User: The target is a core-binding (CB) domain-containing protein from Pseudomonadota: MMLTNVVDAYLAKQRSLGARFESAEVLLRRFCRAMGNRDIGEVTPEAVAEFLQGKGSLSATWMLRYRVLSGLYRFAISRGYAASSPLPTTFPKAEGVRKNV

The starting design is a 71-residue minibinder: MSELEAFFRWFQQQFREFHQAEQRIRREFAASGGGDEESTRDVRAILDRLWDRLWDRIFRRFREVMRRANQ

Folding the sequences together gives this model.
């Protein structure tokens, strides 16, 4: 199933629950553009890690991105659109917080 | 930085515990004759509430950790 179609379905579900979701929608649309026109199963862990990183340090923004993508993939897995989550299980260390910047 | 490392280990554990709770809840509903549409909707509602409470805990603790790190 194409990533953009999964995102559309997820946002429609969130709207039907009365959720106000403006910033998450913007983020998910950026995610779709960054991944390109591909099936959700073709989104790699490396591409997701790169998207989460941005050029920012470890921050609340990184946490918000992780939360939104986690919600998307939880929905996709529960609906059978994805077999697994490409989200990283190892988190950014102090690399950008401590000494590289 | 050990506080941030501890936070991320705790954060990872919260997701692991959530998935374990989800599996348990789904098994309990299946055992009680679940599988109809009403039971499935009830399980989703329970899990959506647990998901929201999980993230409220995560962001509350993250703000505390960042506040201390900035002092």
């Amino acid at each position: 199933m194409m990533l953009t179609n999964v995102v559309d379905a997820y946002l429609a579900k969130q709207r039907s629950l009365g959720a106000r979701f403006e910033s998450a929608e913007v983020l998910l649309r950026r995610f779709c553009r960054a991944m390109g026109n591909r099936d959700i199963g073709e989104v790699t862990p490396e591409a997701v890690a790169e998207f989460l990183q941005g050029k920012g340090s470890l921050s609340a923004t990184w946490m918000l991105r992780y939360r939104v993508l986690s919600g998307l993939y939880r929905f996709a897995i529960s609906r059978g659109y994805a077999a697994s989550s490409p989200l990283p299980t190892t988190f950014p260390k102090a690399e950008g917080v401590r000494k590289n910047v | 930085m050990s506080e941030l490392e501890a936070f991320f280990r705790w954060f990872q554990q919260q997701f692991r515990e959530f998935h374990q709770a989800e599996q348990r809840i789904r098994r309990e509903f299946a055992a009680s004759g679940g599988g109809d549409e009403e039971s499935t909707r009830d399980v989703r509602a329970i899990l959506d509430r647990l998901w929201d409470r999980l993230w409220d805990r995560i962001f509350r603790r993250f703000r505390e950790v960042m506040r201390r790190a900035n002092q």

How does it sit on the target?

Advisor: It presents two helices rich in aromatic side chains. On the first, binder F7 meets target M63, F8 meets L58 and F91, F11 meets W62 and Y66, Q12 meets F91, and F15 meets Y66. On the second, binder W51, W55, F59 and F62 cover the target's helical surface from A60 to R74, and D48 forms a salt bridge with target R74. This design is the template until a mutant improves on it. All structures and binding changes here are computed, with no measurement to confirm them.

User: Label the F8W/R44E/D48A/F59P mutant as a predicted gain, loss, or neutral for binding.

Advisor: A predicted loss, with no reliable pose. D48A removes the salt bridge to target R74, and F59P replaces the ring against target M63, L64 and R67 with a helix breaker. Either could outweigh any benefit of placing a negative charge near target R79.

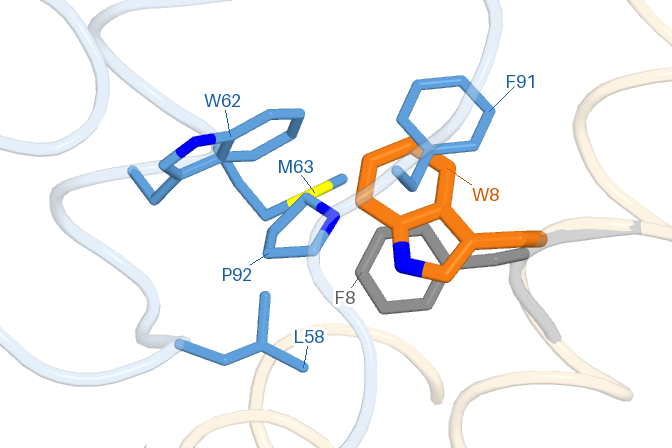
F8W overlaid on the template's pose near target L58 and F91, with the old side chain gray, the new one orange and target residues blue. In every panel, a dashed line is a polar contact in that particular model; a bond that most other predictions lack is treated as absent in the text.

User: If we swap in F11W/W55M, does the modelled binder hold on any differently?

Advisor: Yes, it is predicted to lose some hold. Binder F11 and W55 both contact target Y66 in the template. Enlarging one ring and removing the other may spoil that fit, though the new contacts are uncertain.

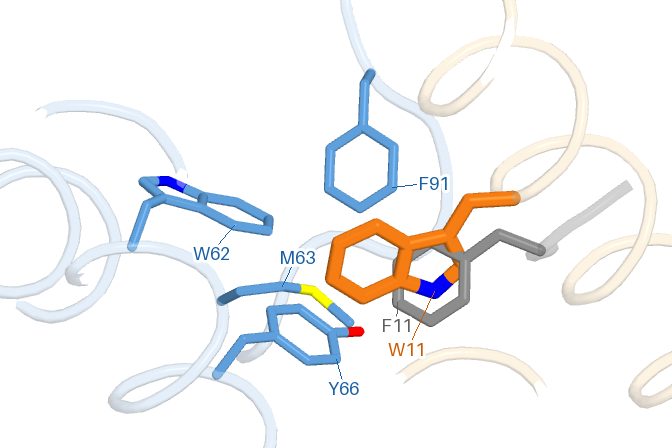
F11W beside target W62, M63, Y66 and F91.

User: True or false: compared with the template, F8W/F11W/L47Y/I58K changes predicted binding very little.

Advisor: False; predicted binding deteriorates sharply, and no dependable pose emerges. The tryptophans may crowd target L58, W62 and F91, where phenylalanines fit, while I58K brings a charge near nonpolar target M63.

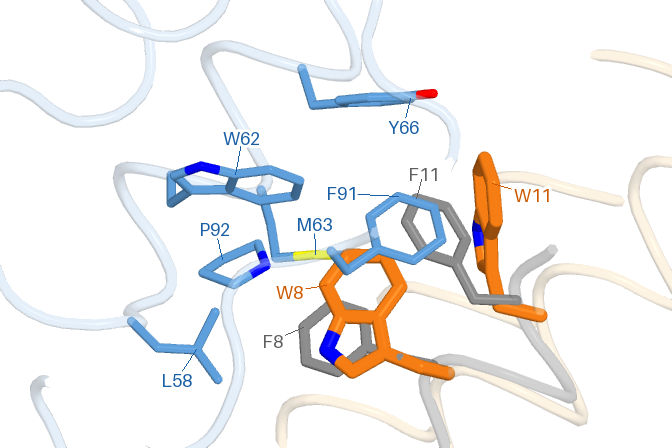
F8W and F11W overlaid on the template's pose near target L58, W62, Y66 and F91.

User: Is L4K/F11M/F18N/F59Y likely to strengthen binding?

Advisor: No, it is expected to weaken it. F11M removes the ring against target W62 and Y66, F59Y adds a hydroxyl near target M63 and L64, and two peripheral binder residues turn polar. Their separate effects are unknown, as is the mutant's position.

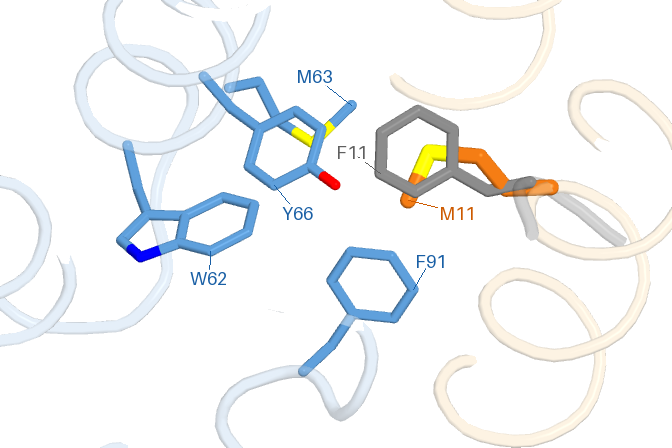
F11M overlaid on the template's pose near target W62 and Y66.

User: If the binder carried D42E/W55M, would its predicted binding get stronger?

Advisor: No, it is computed to weaken instead, with the pose unresolved. Binder D42 has no lasting target contact, so the likelier cause is losing the broad W55 ring against target Y66 and R67.

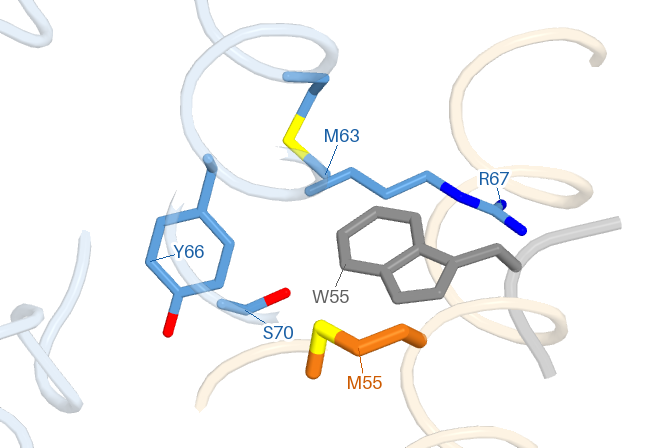
W55M beside target M63, Y66, R67 and S70.

User: Does S39A/W55M weaken or strengthen the modelled association?

Advisor: It weakens the modelled association and leaves the placement uncertain. Binder S39 also lacks a steady partner. W55M now fares worse with different companions, suggesting that slender methionine cannot replace tryptophan's flat packing surface.

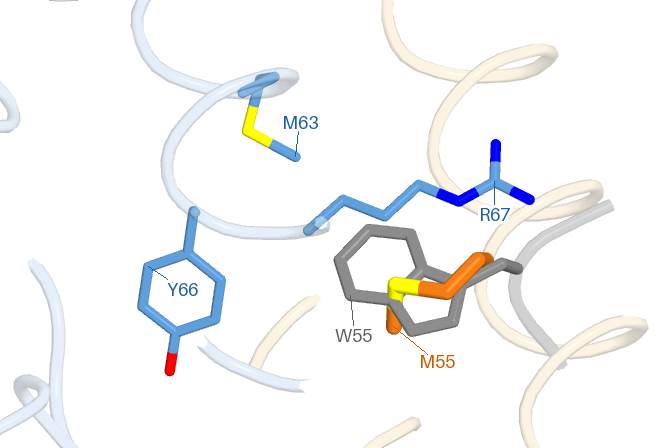
W55M beside target M63, Y66 and R67.

User: Label M1F/R44K/D48Y/F62M as a predicted gain, loss, or neutral.

Advisor: A predicted loss, without a trustworthy pose. The binder gives up the acid paired with target R74 and the ring on target A60 and M63, while R44K keeps a positive charge near target R79. Either removal could matter.

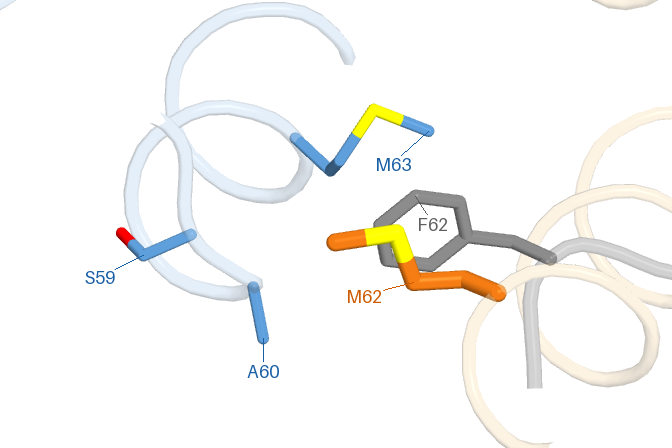
F62M beside target S59, A60 and M63.

User: With F15L/I58E swapped in, does the modelled binder hold on any differently?

Advisor: Yes, its predicted hold loosens. In the template, binder F15 rests on target Y66 and I58 grazes target M63. The new arrangement is unclear, but an acid beside that methionine may be costly to shield from water.

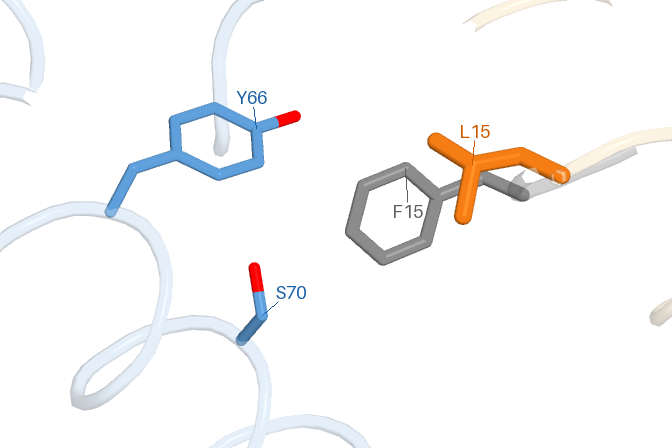
F15L overlaid on the template's pose near target Y66 and S70.

User: True or false: M1A/F8H changes predicted binding very little.

Advisor: True, predicted binding is about the same, so the template stays. Binder F8 lies against target L58 and F91, whereas H8 lies against F91 and P92 and hydrogen-bonds to the F91 backbone, apparently an even trade. Binder position 1 has no steady contact either way.

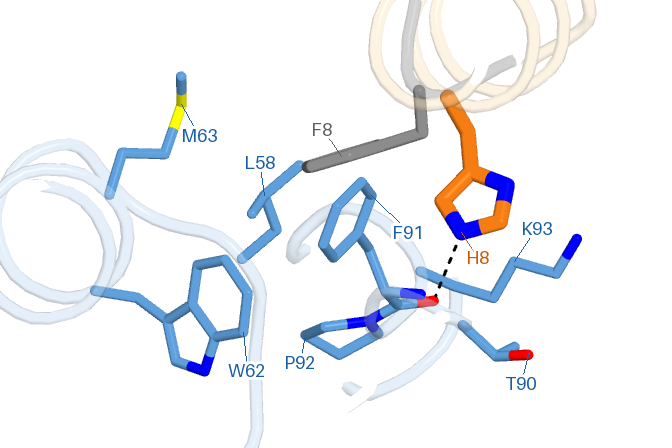
F8H beside target L58, F91 and P92.

User: Is F11V/Q12R/F15M/I58V likely to strengthen binding?

Advisor: No, the prediction is weaker binding, with no settled pose. The binder loses both first-helix rings on target Y66, and a long, charged arginine replaces the glutamine against target F91. Thinner packing is plausible, but no swap is isolated.

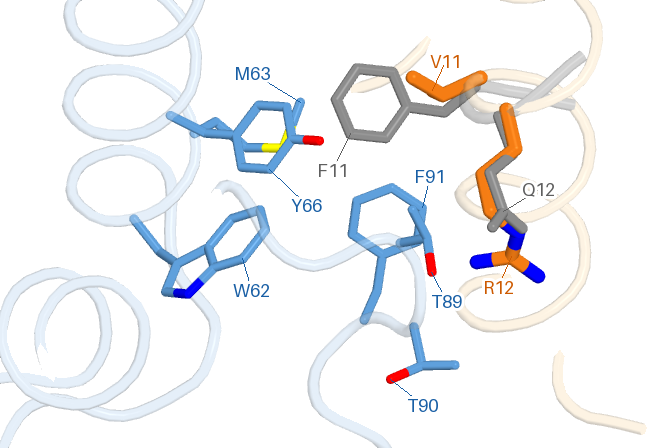
Q12R and F11V overlaid on the template's pose near target W62, Y66 and F91.

User: If the binder carried M1E/F62T, would its predicted binding get stronger?

Advisor: No, it is expected to weaken. The mutant cannot be placed reliably, but binder M1 has no steady contact to lose. That points toward F62T, since small, polar threonine would cover less of target A60 and M63.

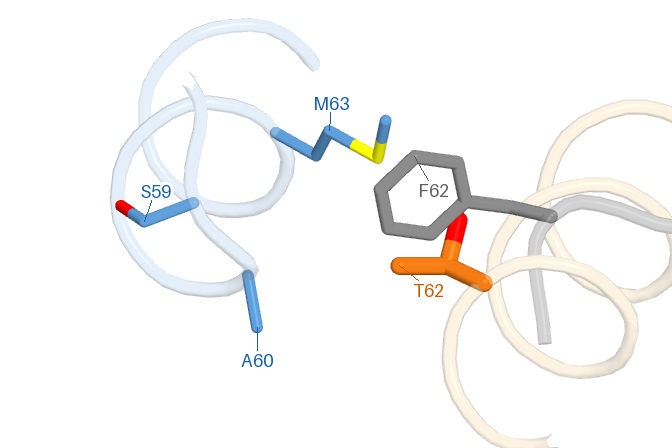
F62T beside target S59, A60 and M63.

User: Does M1H/I58K weaken or strengthen the modelled association?

Advisor: It is predicted to weaken it, and the pose becomes doubtful. The contacts explain little, because binder M1 has no regular partner and I58 only brushes target M63. Isoleucine may help support the binder's neighbouring rings.

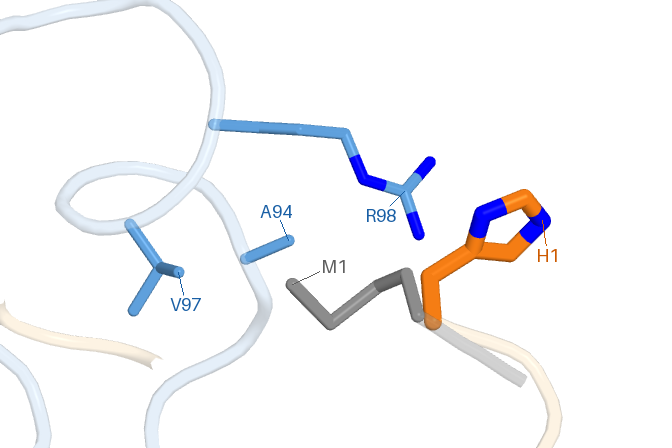
M1H overlaid on the template's pose near target A94, V97 and R98.

User: Label D48R/F62Y as a predicted gain, loss, or neutral.

Advisor: A large predicted loss. D48R replaces the acid paired with target R74 with a like charge, and F62Y adds a hydroxyl by nonpolar target A60 and M63. Repulsion is a reasonable inference, though there is no firm pose to check.

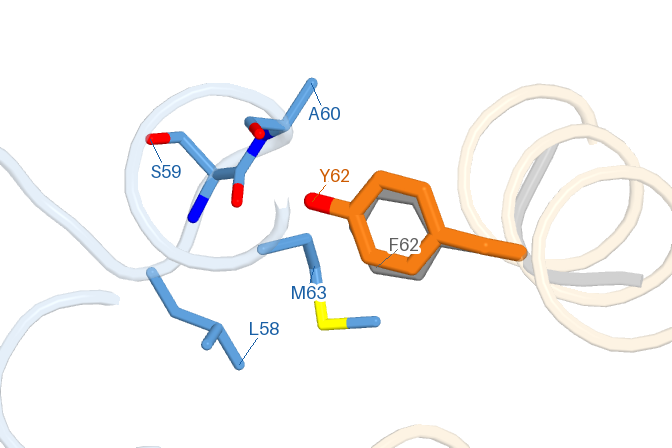
F62Y overlaid on the template's pose near target A60 and M63.

User: If we swap in S2T/A21E/W51A/F59M, does the modelled hold change?

Advisor: Yes, the computed hold weakens, and the docking is uncertain. W51A strips the ring from target S70 and R74, and F59M removes the one on target M63, L64 and R67. These probably matter most, since binder S2 and A21 lack steady contacts.

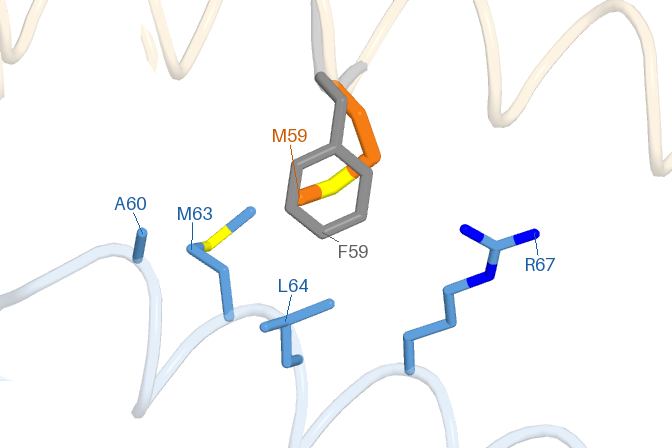
F59M overlaid on the template's pose near target M63, L64 and R67.

User: True or false: F8A/F15I changes predicted binding very little.

Advisor: False; predicted binding improves greatly, and this mutant becomes the template. Local packing actually lightens: binder A8 only skims target L58 and F91, and I15 skims target Y66 and F91. Elsewhere, new salt bridges join binder E22 to target R74, D48 to K13, and D52 to R67. The smaller side chains may let the helices settle so these charges pair, though neither swap can be credited alone.

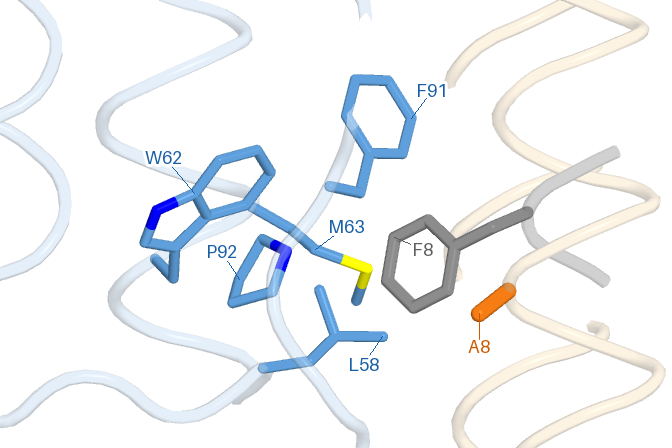
F8A beside target L58, W62 and F91.

User: Is Q12V/R44K likely to strengthen binding?

Advisor: No, it is predicted to weaken it greatly, leaving no clear pose. In the new template, binder Q12 hydrogen-bonds to the backbone of target T89 and F91, and binder R44 to the side chain and backbone of target S78. Valine's side chain cannot make such bonds, and lysine may not reproduce arginine's geometry.

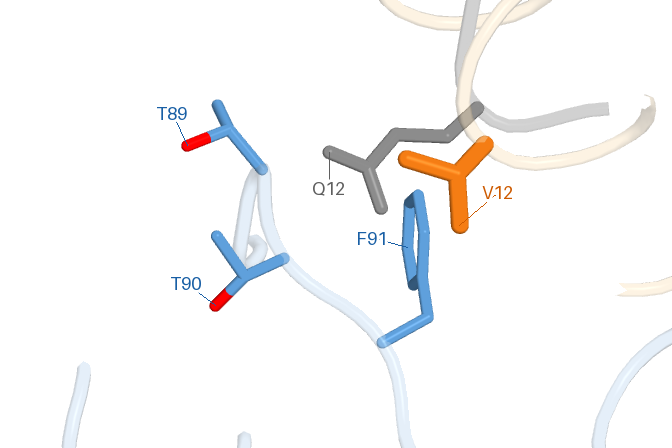
Q12V beside target T89, T90 and F91.

User: If the binder carried L4M/Q20R/G33L/T40A, would its predicted binding get stronger?

Advisor: Yes, it is predicted to get stronger, and this becomes the template. Binder M4 rests on target A94 as L4 does, and the other swapped positions have no steady contact before or after. Binder I15 now packs against target F91, and H19 against target R74. The effect may be indirect, as leucine and alanine favor helices more than glycine and threonine do, but the swaps are not separated.

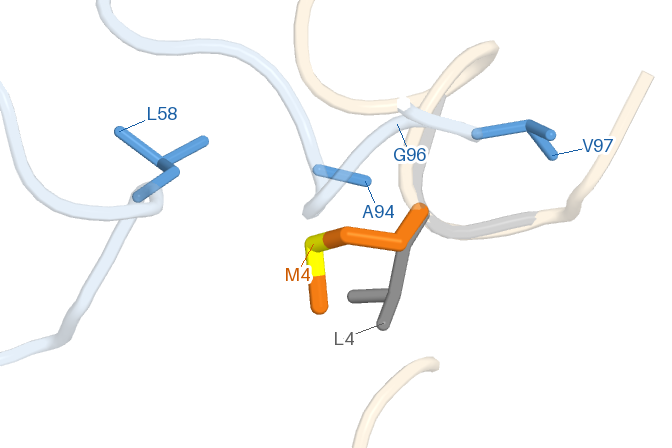
L4M beside target L58, A94, G96 and V97.

User: Which design is best overall, and what does this target want?

Advisor: The best carries L4M/F8A/F15I/Q20R/G33L/T40A, has a confidently modelled interface, and is predicted to bind far better than the start: MSEMEAFARWFQQQIREFHRAEQRIRREFAASLGGDEESARDVRAILDRLWDRLWDRIFRRFREVMRRANQ

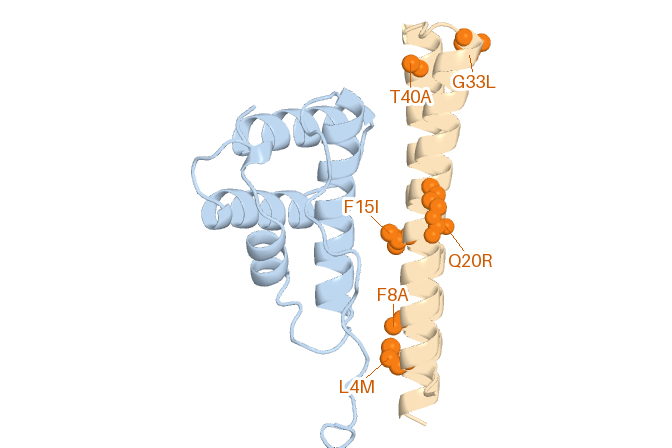
The final complex, with the target pale blue, the binder pale orange and side chains that differ from the start as orange spheres.

The predictions favor an aromatic core: binder F7 and F11 on the patch formed by target L58, W62, M63 and F91, W51 on target S70 and R74, W55 on target Y66 and R67, and F59 and F62 around target M63. Beside it, they favor smaller side chains at binder positions 8 and 15, taken together, with nonpolar M4 on target A94.

Around that core, they favor binder Q12 bonding to the target's F91 backbone and acids facing its basic residues: E22 toward target R74, and D48 toward target K13 and R74. Binder R44 and I58 are worth keeping too.

They disfavor replacing the core rings, putting tryptophan at binder position 8 or 11, charging position 58, or removing the acid at 48, although each warning rests on mutants with several swaps.